Mutating a nanobody against a bacterial transcriptional regulatory protein

The nanobody covered a patch near the C-terminal end of the target sequence, taken from a bacterial transcriptional regulatory protein, where a helix led through a short loop into a strand. This surface offered hydrophobic side chains, polar groups and exposed backbone. All structures and binding outcomes described here were computed, and none was measured.

Target sequence: MTDFMHQVNLDRQDVRILDLLQRDSRISRVHLAEQVNLSASQCYRRLKRLEESGLIARYVTLLNLEKAGFDVCAMVMVSFSKTAANARNRLLQLINDLDEIQECYSASGEYDFVLRVNCTGMRAYSELINKKLLSDTVVAIHSYILMDCLKFSTAVPLQANS

Starting nanobody: EVQLVESGGGVVQPGGSLRLSCAASGFTLGDNPVYWYRQAAGIERELIASIRYDGSKSYVDSVKGRFTISRDNSENTMYLQMNSLRAEDTGLYYCATHAQEGLSYPQVWGQGTLVTVSS

The two are predicted to dock like this:
Amino acid sequence: MTDFMHQVNLDRQDVRILDLLQRDSRISRVHLAEQVNLSASQCYRRLKRLEESGLIARYVTLLNLEKAGFDVCAMVMVSFSKTAANARNRLLQLINDLDEIQECYSASGEYDFVLRVNCTGMRAYSELINKKLLSDTVVAIHSYILMDCLKFSTAVPLQANS
Amino acid sequence: EVQLVESGGGVVQPGGSLRLSCAASGFTLGDNPVYWYRQAAGIERELIASIRYDGSKSYVDSVKGRFTISRDNSENTMYLQMNSLRAEDTGLYYCATHAQEGLSYPQVWGQGTLVTVSS
């Protein structure tokens, strides 16, 4: 696999930069450089490389969803029909068009898809299920209403490989 | 107990008509999508008609213009009006929907009603 290497070479300073950015990407570039003991120009070149490689996929803002008025968070499990025509793709297209759904995973086991959804209230949640998701493409839906978020983190532990 | 019970099947001559009924008990049909399926001997069960959550209706090409799906929520019953019946319409006809059981929406099936078009 000469032209399709997917692994990005990371030294200790690259890992340190990524550790800081994963926790707070608003850190100033001056402060970032200071924290990792690099010059501003060295830190900039490393960051540019990490962005251009695609290892840093994008920057986003996370909201406090409760303060934004999203009072219902649910994990919704779906089994799609194995006999309805093109059921998987039809259901996936529908899911991709629904802004209430932030995540969709294909899964092994009893259910085929696992969705994480955020709705403004139980009426909106009920409408999402009954009026939008239920169709001939769906065999079953089961949900867990999520109560308290006891831990949330997007940071992953990295190891230097160079 | 949550049930769907089909009725109205029977023997009919080609060109004839039948009206199938599917009564729900133990739950309310409401706005939930409703479906009719057909299974001929040696063939997989086929979706032939549906009412979607927005009330729109869909039919497979082989029954378009001949079959009409409908729902009467005051009777908690769905129907399939079958006109201009053909020999190839012979088979078991099943109704289906999704019942709400708390946070679960299992698919519910009837037991089937036999339609025989005798030529």

At the start, the binder's CDR3 ran along the target strand from Val139 to Ser143, its CDR1 met the loop from Leu134 to Asp136, and its CDR2 reached the helix end around Lys131. Each variant was compared with its parent, the best design up to that point.

The first variant combined Pro33Thr in CDR1 with His98Arg in CDR3, and it came out behind in the prediction. Both original residues had rested against the target's Leu134, and His98 had also hydrogen-bonded to the backbone of Val138. The variant could not be placed reliably on the target, and neither mutation could be blamed alone. The starting design remained the parent.

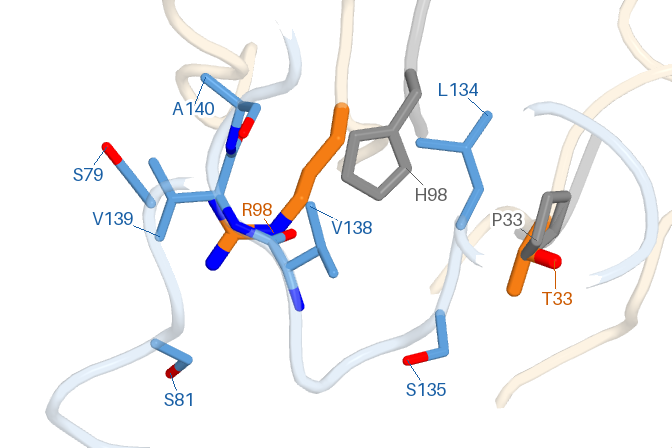
His98Arg and Pro33Thr are laid onto the parent's pose, with old side chains in gray, new ones in orange and target residues, including Leu134 and Val138, in blue. These views use one predicted model apiece and draw its polar contacts as dashes; only those that persist from model to model count as bonds in the text.

Tyr105Arg, in CDR3, was predicted to impair binding and was dropped. The tyrosine had lain against the target's Ile129, Asn130, Leu134 and Ile141 while pairing its backbone with that of Ile141. No dependable pose emerged for the variant, but a charged group was probably a poor match for this largely hydrophobic site.

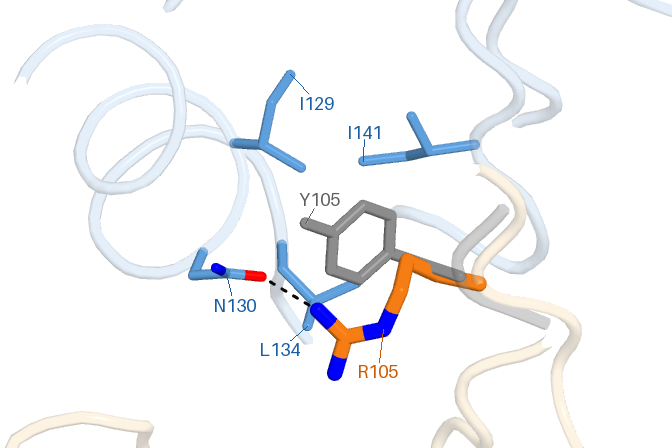
Tyr105Arg is shown with target residues Ile129, Asn130, Leu134 and Ile141.

The CDR3 pair Leu103Thr and Gln107Trp was computed to be unfavorable, so the parent stood. Leu103 had contacted the target's Ser143 and Ile145, Gln107 had contacted Val139, and both had made backbone hydrogen bonds to that strand. The new contacts were uncertain. Threonine may have offered too little hydrophobic surface, or tryptophan too much bulk.

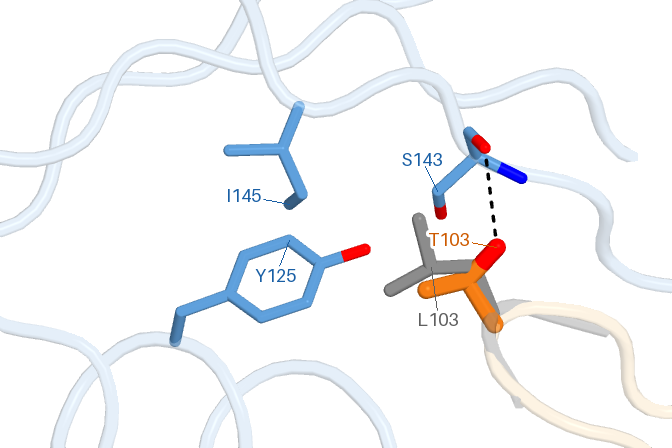
Leu103Thr is shown with target residues Tyr125, Ser143 and Ile145.

Leu103Phe and Gln107Leu, at the same positions, were together predicted to improve binding. Phe103 kept the leucine's contacts and backbone pairing, and it also reached Met122 and Tyr125 on the target helix. Leu107 met the target's Val139 just as glutamine had. An aromatic ring spanning strand and helix was a plausible source of the gain, although this variant did not separate the mutations. Both were carried forward.

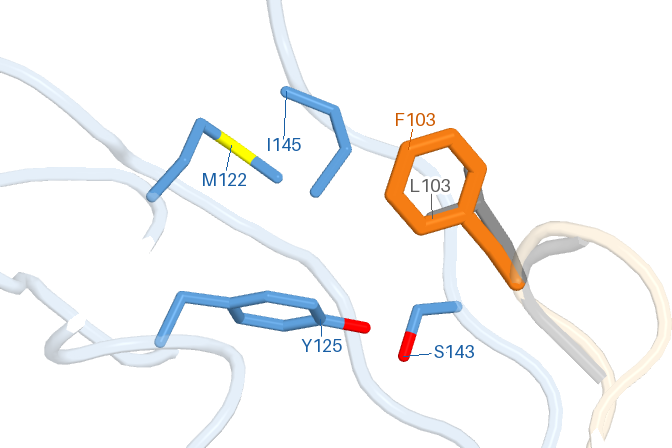
Leu103Phe is shown with target residues Met122, Tyr125, Ser143 and Ile145.

For Tyr105Leu, the predicted effect was strongly negative. The parent's ring had fitted against the target's Ile129, Leu134 and Ile141, whereas the variant had no trustworthy placement. Since arginine had also fallen short, the site seemed to need the breadth and flat shape of a ring as well as hydrophobicity. Tyrosine stayed.

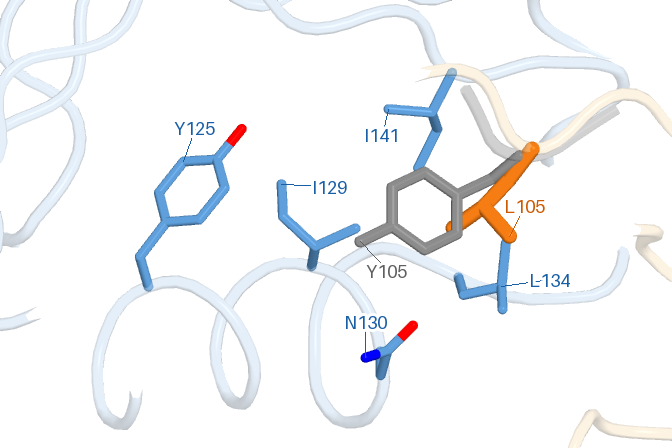
Tyr105Leu is shown with target residues including Ile129, Leu134 and Ile141.

A variant carrying Tyr53Arg in CDR2 and Phe103Pro in CDR3 came out far behind in the prediction and was discarded. Its binding mode was unresolved, but chemistry suggested two liabilities. Arginine put a positive charge where Tyr53 had touched the target's Lys131. Proline removed both the ring that reached the target helix and the backbone NH available for strand pairing at Ser143.

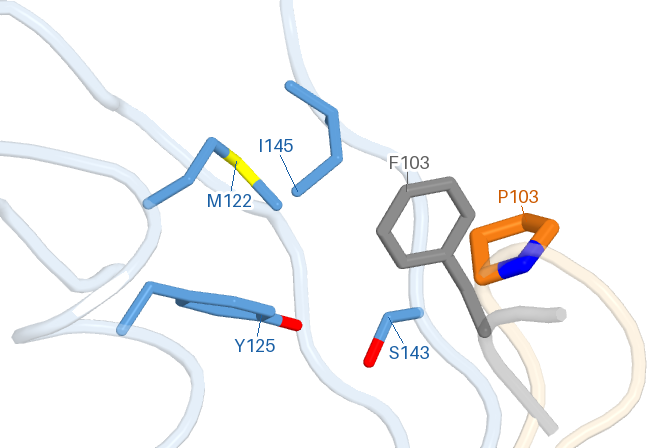
Phe103Pro is shown with target residues Met122, Tyr125, Ser143 and Ile145.

Tyr35Leu, in CDR1, was predicted to be highly deleterious. Tyr35 had leaned on the target's Ser135 and Asp136 and hydrogen-bonded to their backbone. The variant gave no reliable complex, but a shorter side chain without a hydroxyl presumably could not hold this loop in the same way. The parent was kept.

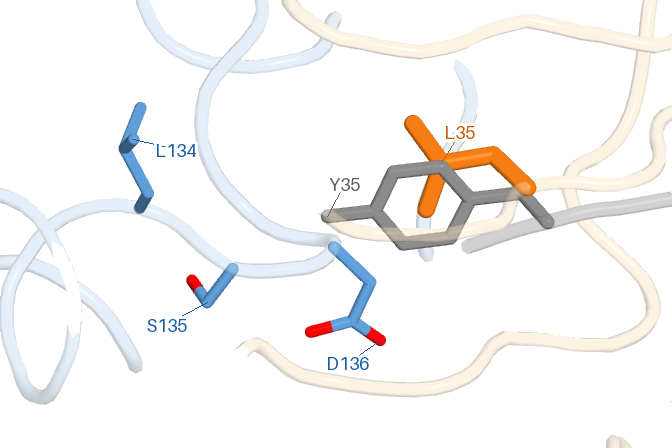
Tyr35Leu is shown with target residues Leu134, Ser135 and Asp136.

In CDR3, His98Leu was computed to be very unfavorable and was also set aside. Leucine might have preserved contact with the target's Leu134, but its side chain could not replace the hydrogen bond to the backbone of Val138. The pose was uncertain, so the need for a compact polar ring here remained an inference, though one consistent with the earlier arginine variant.

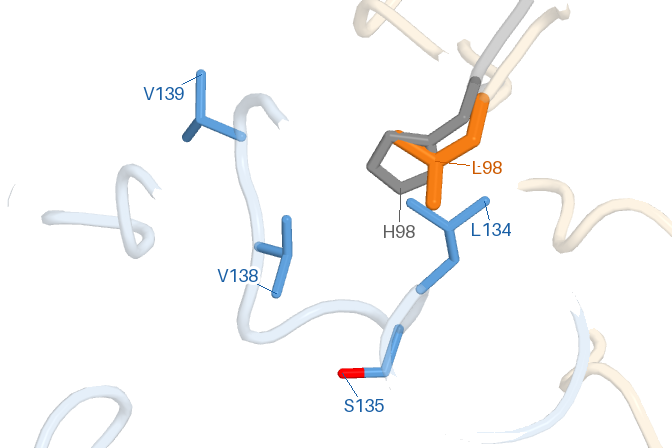
His98Leu is laid onto the parent's pose beside target residues Leu134, Ser135, Val138 and Val139.

Tyr53Gly, in CDR2, came out ahead in the prediction. Tyrosine had rested on the target's Lys131, while glycine only grazed Asn130 and Lys131, so the contacts did not explain the gain. Removing the side chain may have relieved crowding at the helix end or allowed CDR2 a more comfortable backbone shape. Gly53 joined Phe103 and Leu107 in the parent.

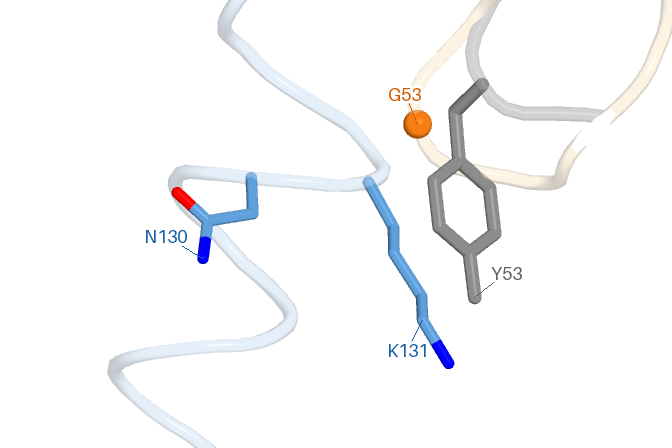
Tyr53Gly is shown with target residues Asn130 and Lys131.

The predicted effect of Pro106Glu, in CDR3, was positive, and this variant became the parent. Both residues made only glancing contact with the target's Val139 and Ala140, so no new interaction accounted for the result. Position 106 lay between two binder residues that paired with the target strand, and proline, with its constrained backbone, may have suited that stretch poorly.

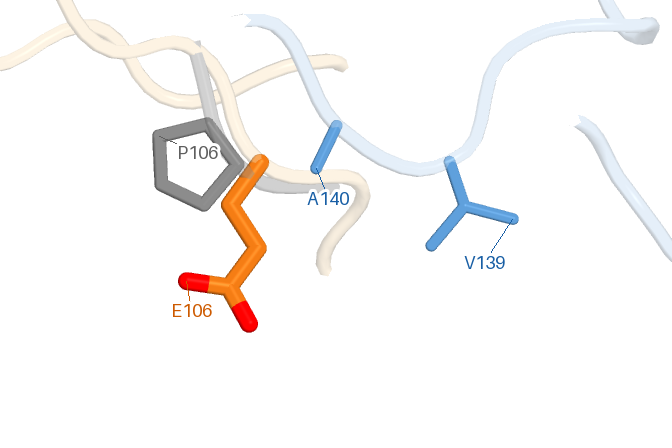
Pro106Glu is shown with target residues Val139 and Ala140.

Gly53Ser was predicted to impair binding, and glycine was retained. Serine actually made more contact, touching the target's Asn130 and Lys131 and hydrogen-bonding to both the side chain and backbone of Asn130. Elsewhere, however, the binder's Phe103 lost its packing against Ser143. The local bonds may have come at the price of a poorer fit across the interface.

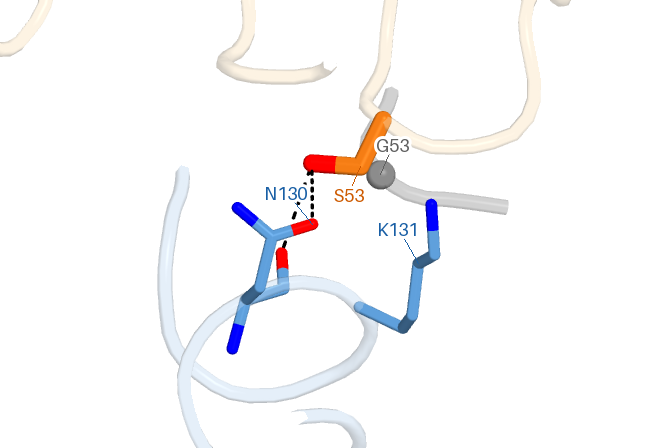
Gly53Ser is shown with target residues Asn130 and Lys131.

Leu107Tyr was predicted to be roughly neutral. Tyrosine kept the backbone pairing and contact with the target's Val139. Nearby, the binder's His98 moved its hydrogen bond from the backbone of Val138 to that of Ser135 and settled against Val138. Glutamine, leucine and tyrosine had all engaged Val139 alike, suggesting that the backbone did much of the work at position 107. The parent kept leucine.

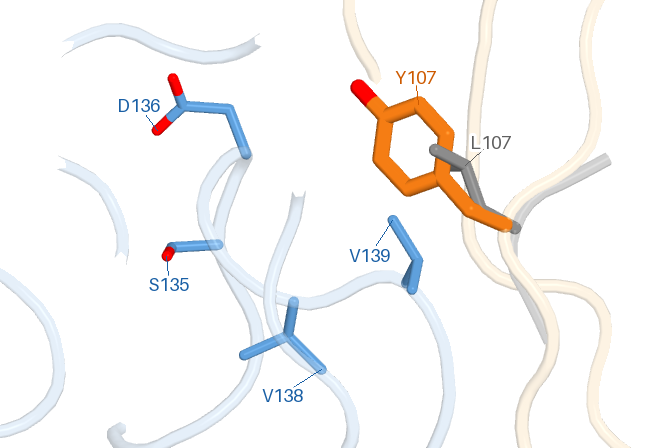
Leu107Tyr is shown with target residues Ser135, Asp136, Val138 and Val139.

Glu106Tyr came out about level in the prediction and was not adopted. Like glutamate, tyrosine merely brushed the target's Val139 and Ala140. A tie between such different side chains supported the idea that the earlier gain came from losing proline, with glutamate's charge mattering little.

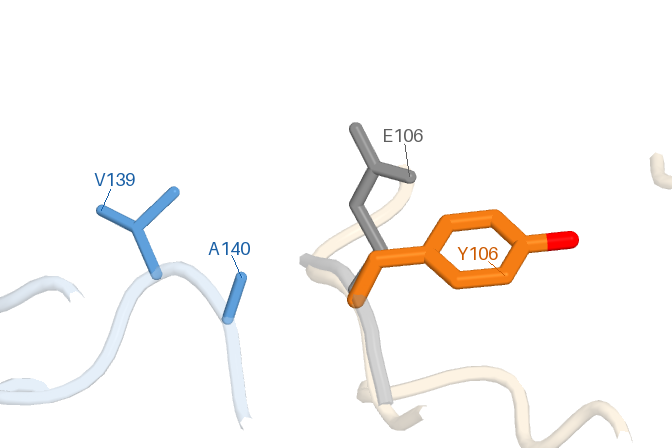
Glu106Tyr is shown with target residues Val139 and Ala140.

Together, Gly53Asn and Phe103Leu were computed to be unfavorable. Asn53 touched the target's Lys131 and hydrogen-bonded to the backbone of Lys131 and Leu134, while the binder's Asp31 gained a salt bridge to Lys131. Leu103 still held the target strand but no longer reached Met122 or Tyr125. The added polar contacts apparently did not offset the loss of the ring, the glycine or both, and the parent was unchanged.

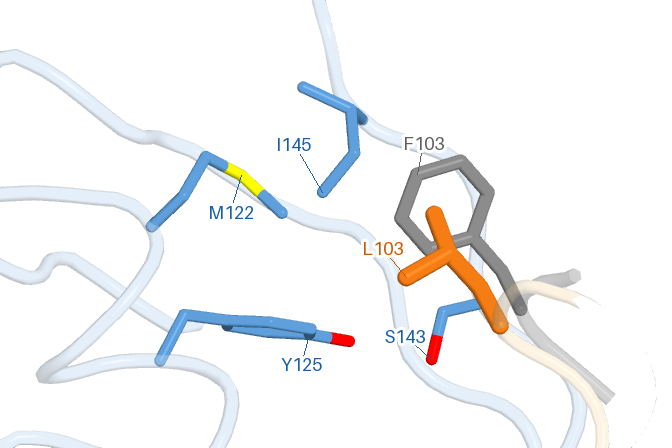
Phe103Leu is shown with target residues Met122, Tyr125, Ser143 and Ile145.

Gly53Asp with Phe103Val was predicted to be deleterious, and neither was kept. Asp53 formed a salt bridge with the target's Lys131, and the binder's Arg52 gained a hydrogen bond to the backbone of Leu134. Val103 stayed against the target's Ser143 and Ile145 but fell short of the helix. Surface salt bridges often yield little because water competes for the charges, and either mutation could have caused the decline.

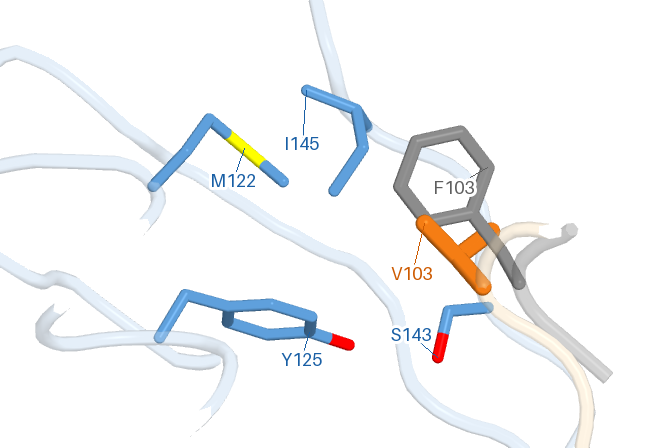
Phe103Val is shown with target residues Met122, Tyr125, Ser143 and Ile145.

The best design overall carried Tyr53Gly, Leu103Phe, Pro106Glu and Gln107Leu. It came out far ahead of the start in the prediction, and its interface was modelled with confidence.

Final nanobody: EVQLVESGGGVVQPGGSLRLSCAASGFTLGDNPVYWYRQAAGIERELIASIRGDGSKSYVDSVKGRFTISRDNSENTMYLQMNSLRAEDTGLYYCATHAQEGFSYELVWGQGTLVTVSS

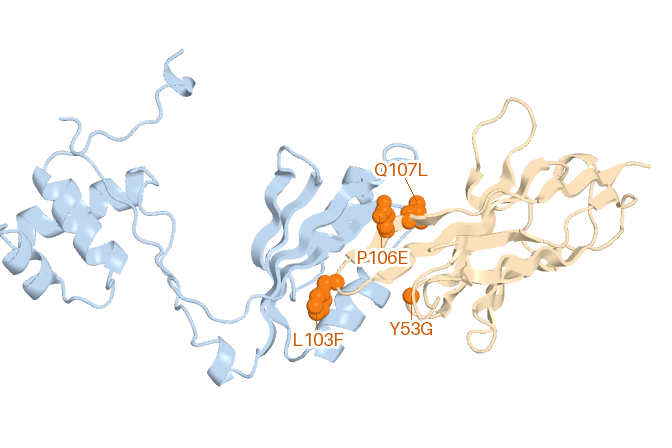
The final complex is shown with the target in pale blue, the binder in pale orange and the side chains that differ from the start as orange spheres.

Against this target, the predictions favored a CDR3 whose backbone at positions 103, 105 and 107 paired with the target's Ser143, Ile141 and Val139. They preferred aromatic side chains at two of these, with Phe103 reaching the target's Met122 and Tyr125, and Tyr105 lying among Ile129, Leu134 and Ile141. At the target loop they favored the binder's Tyr35 and His98, rings able both to pack and to hydrogen-bond to backbone. Position 53 did best as glycine, while 106 accepted glutamate or tyrosine and 107 accepted leucine or tyrosine. The predictions argued against leucine at 35, 98 or 105 and proline within the pairing stretch. They also disfavored smaller side chains at 103, though only in paired mutations, and gave no reason to trade Gly53 for extra polar contacts.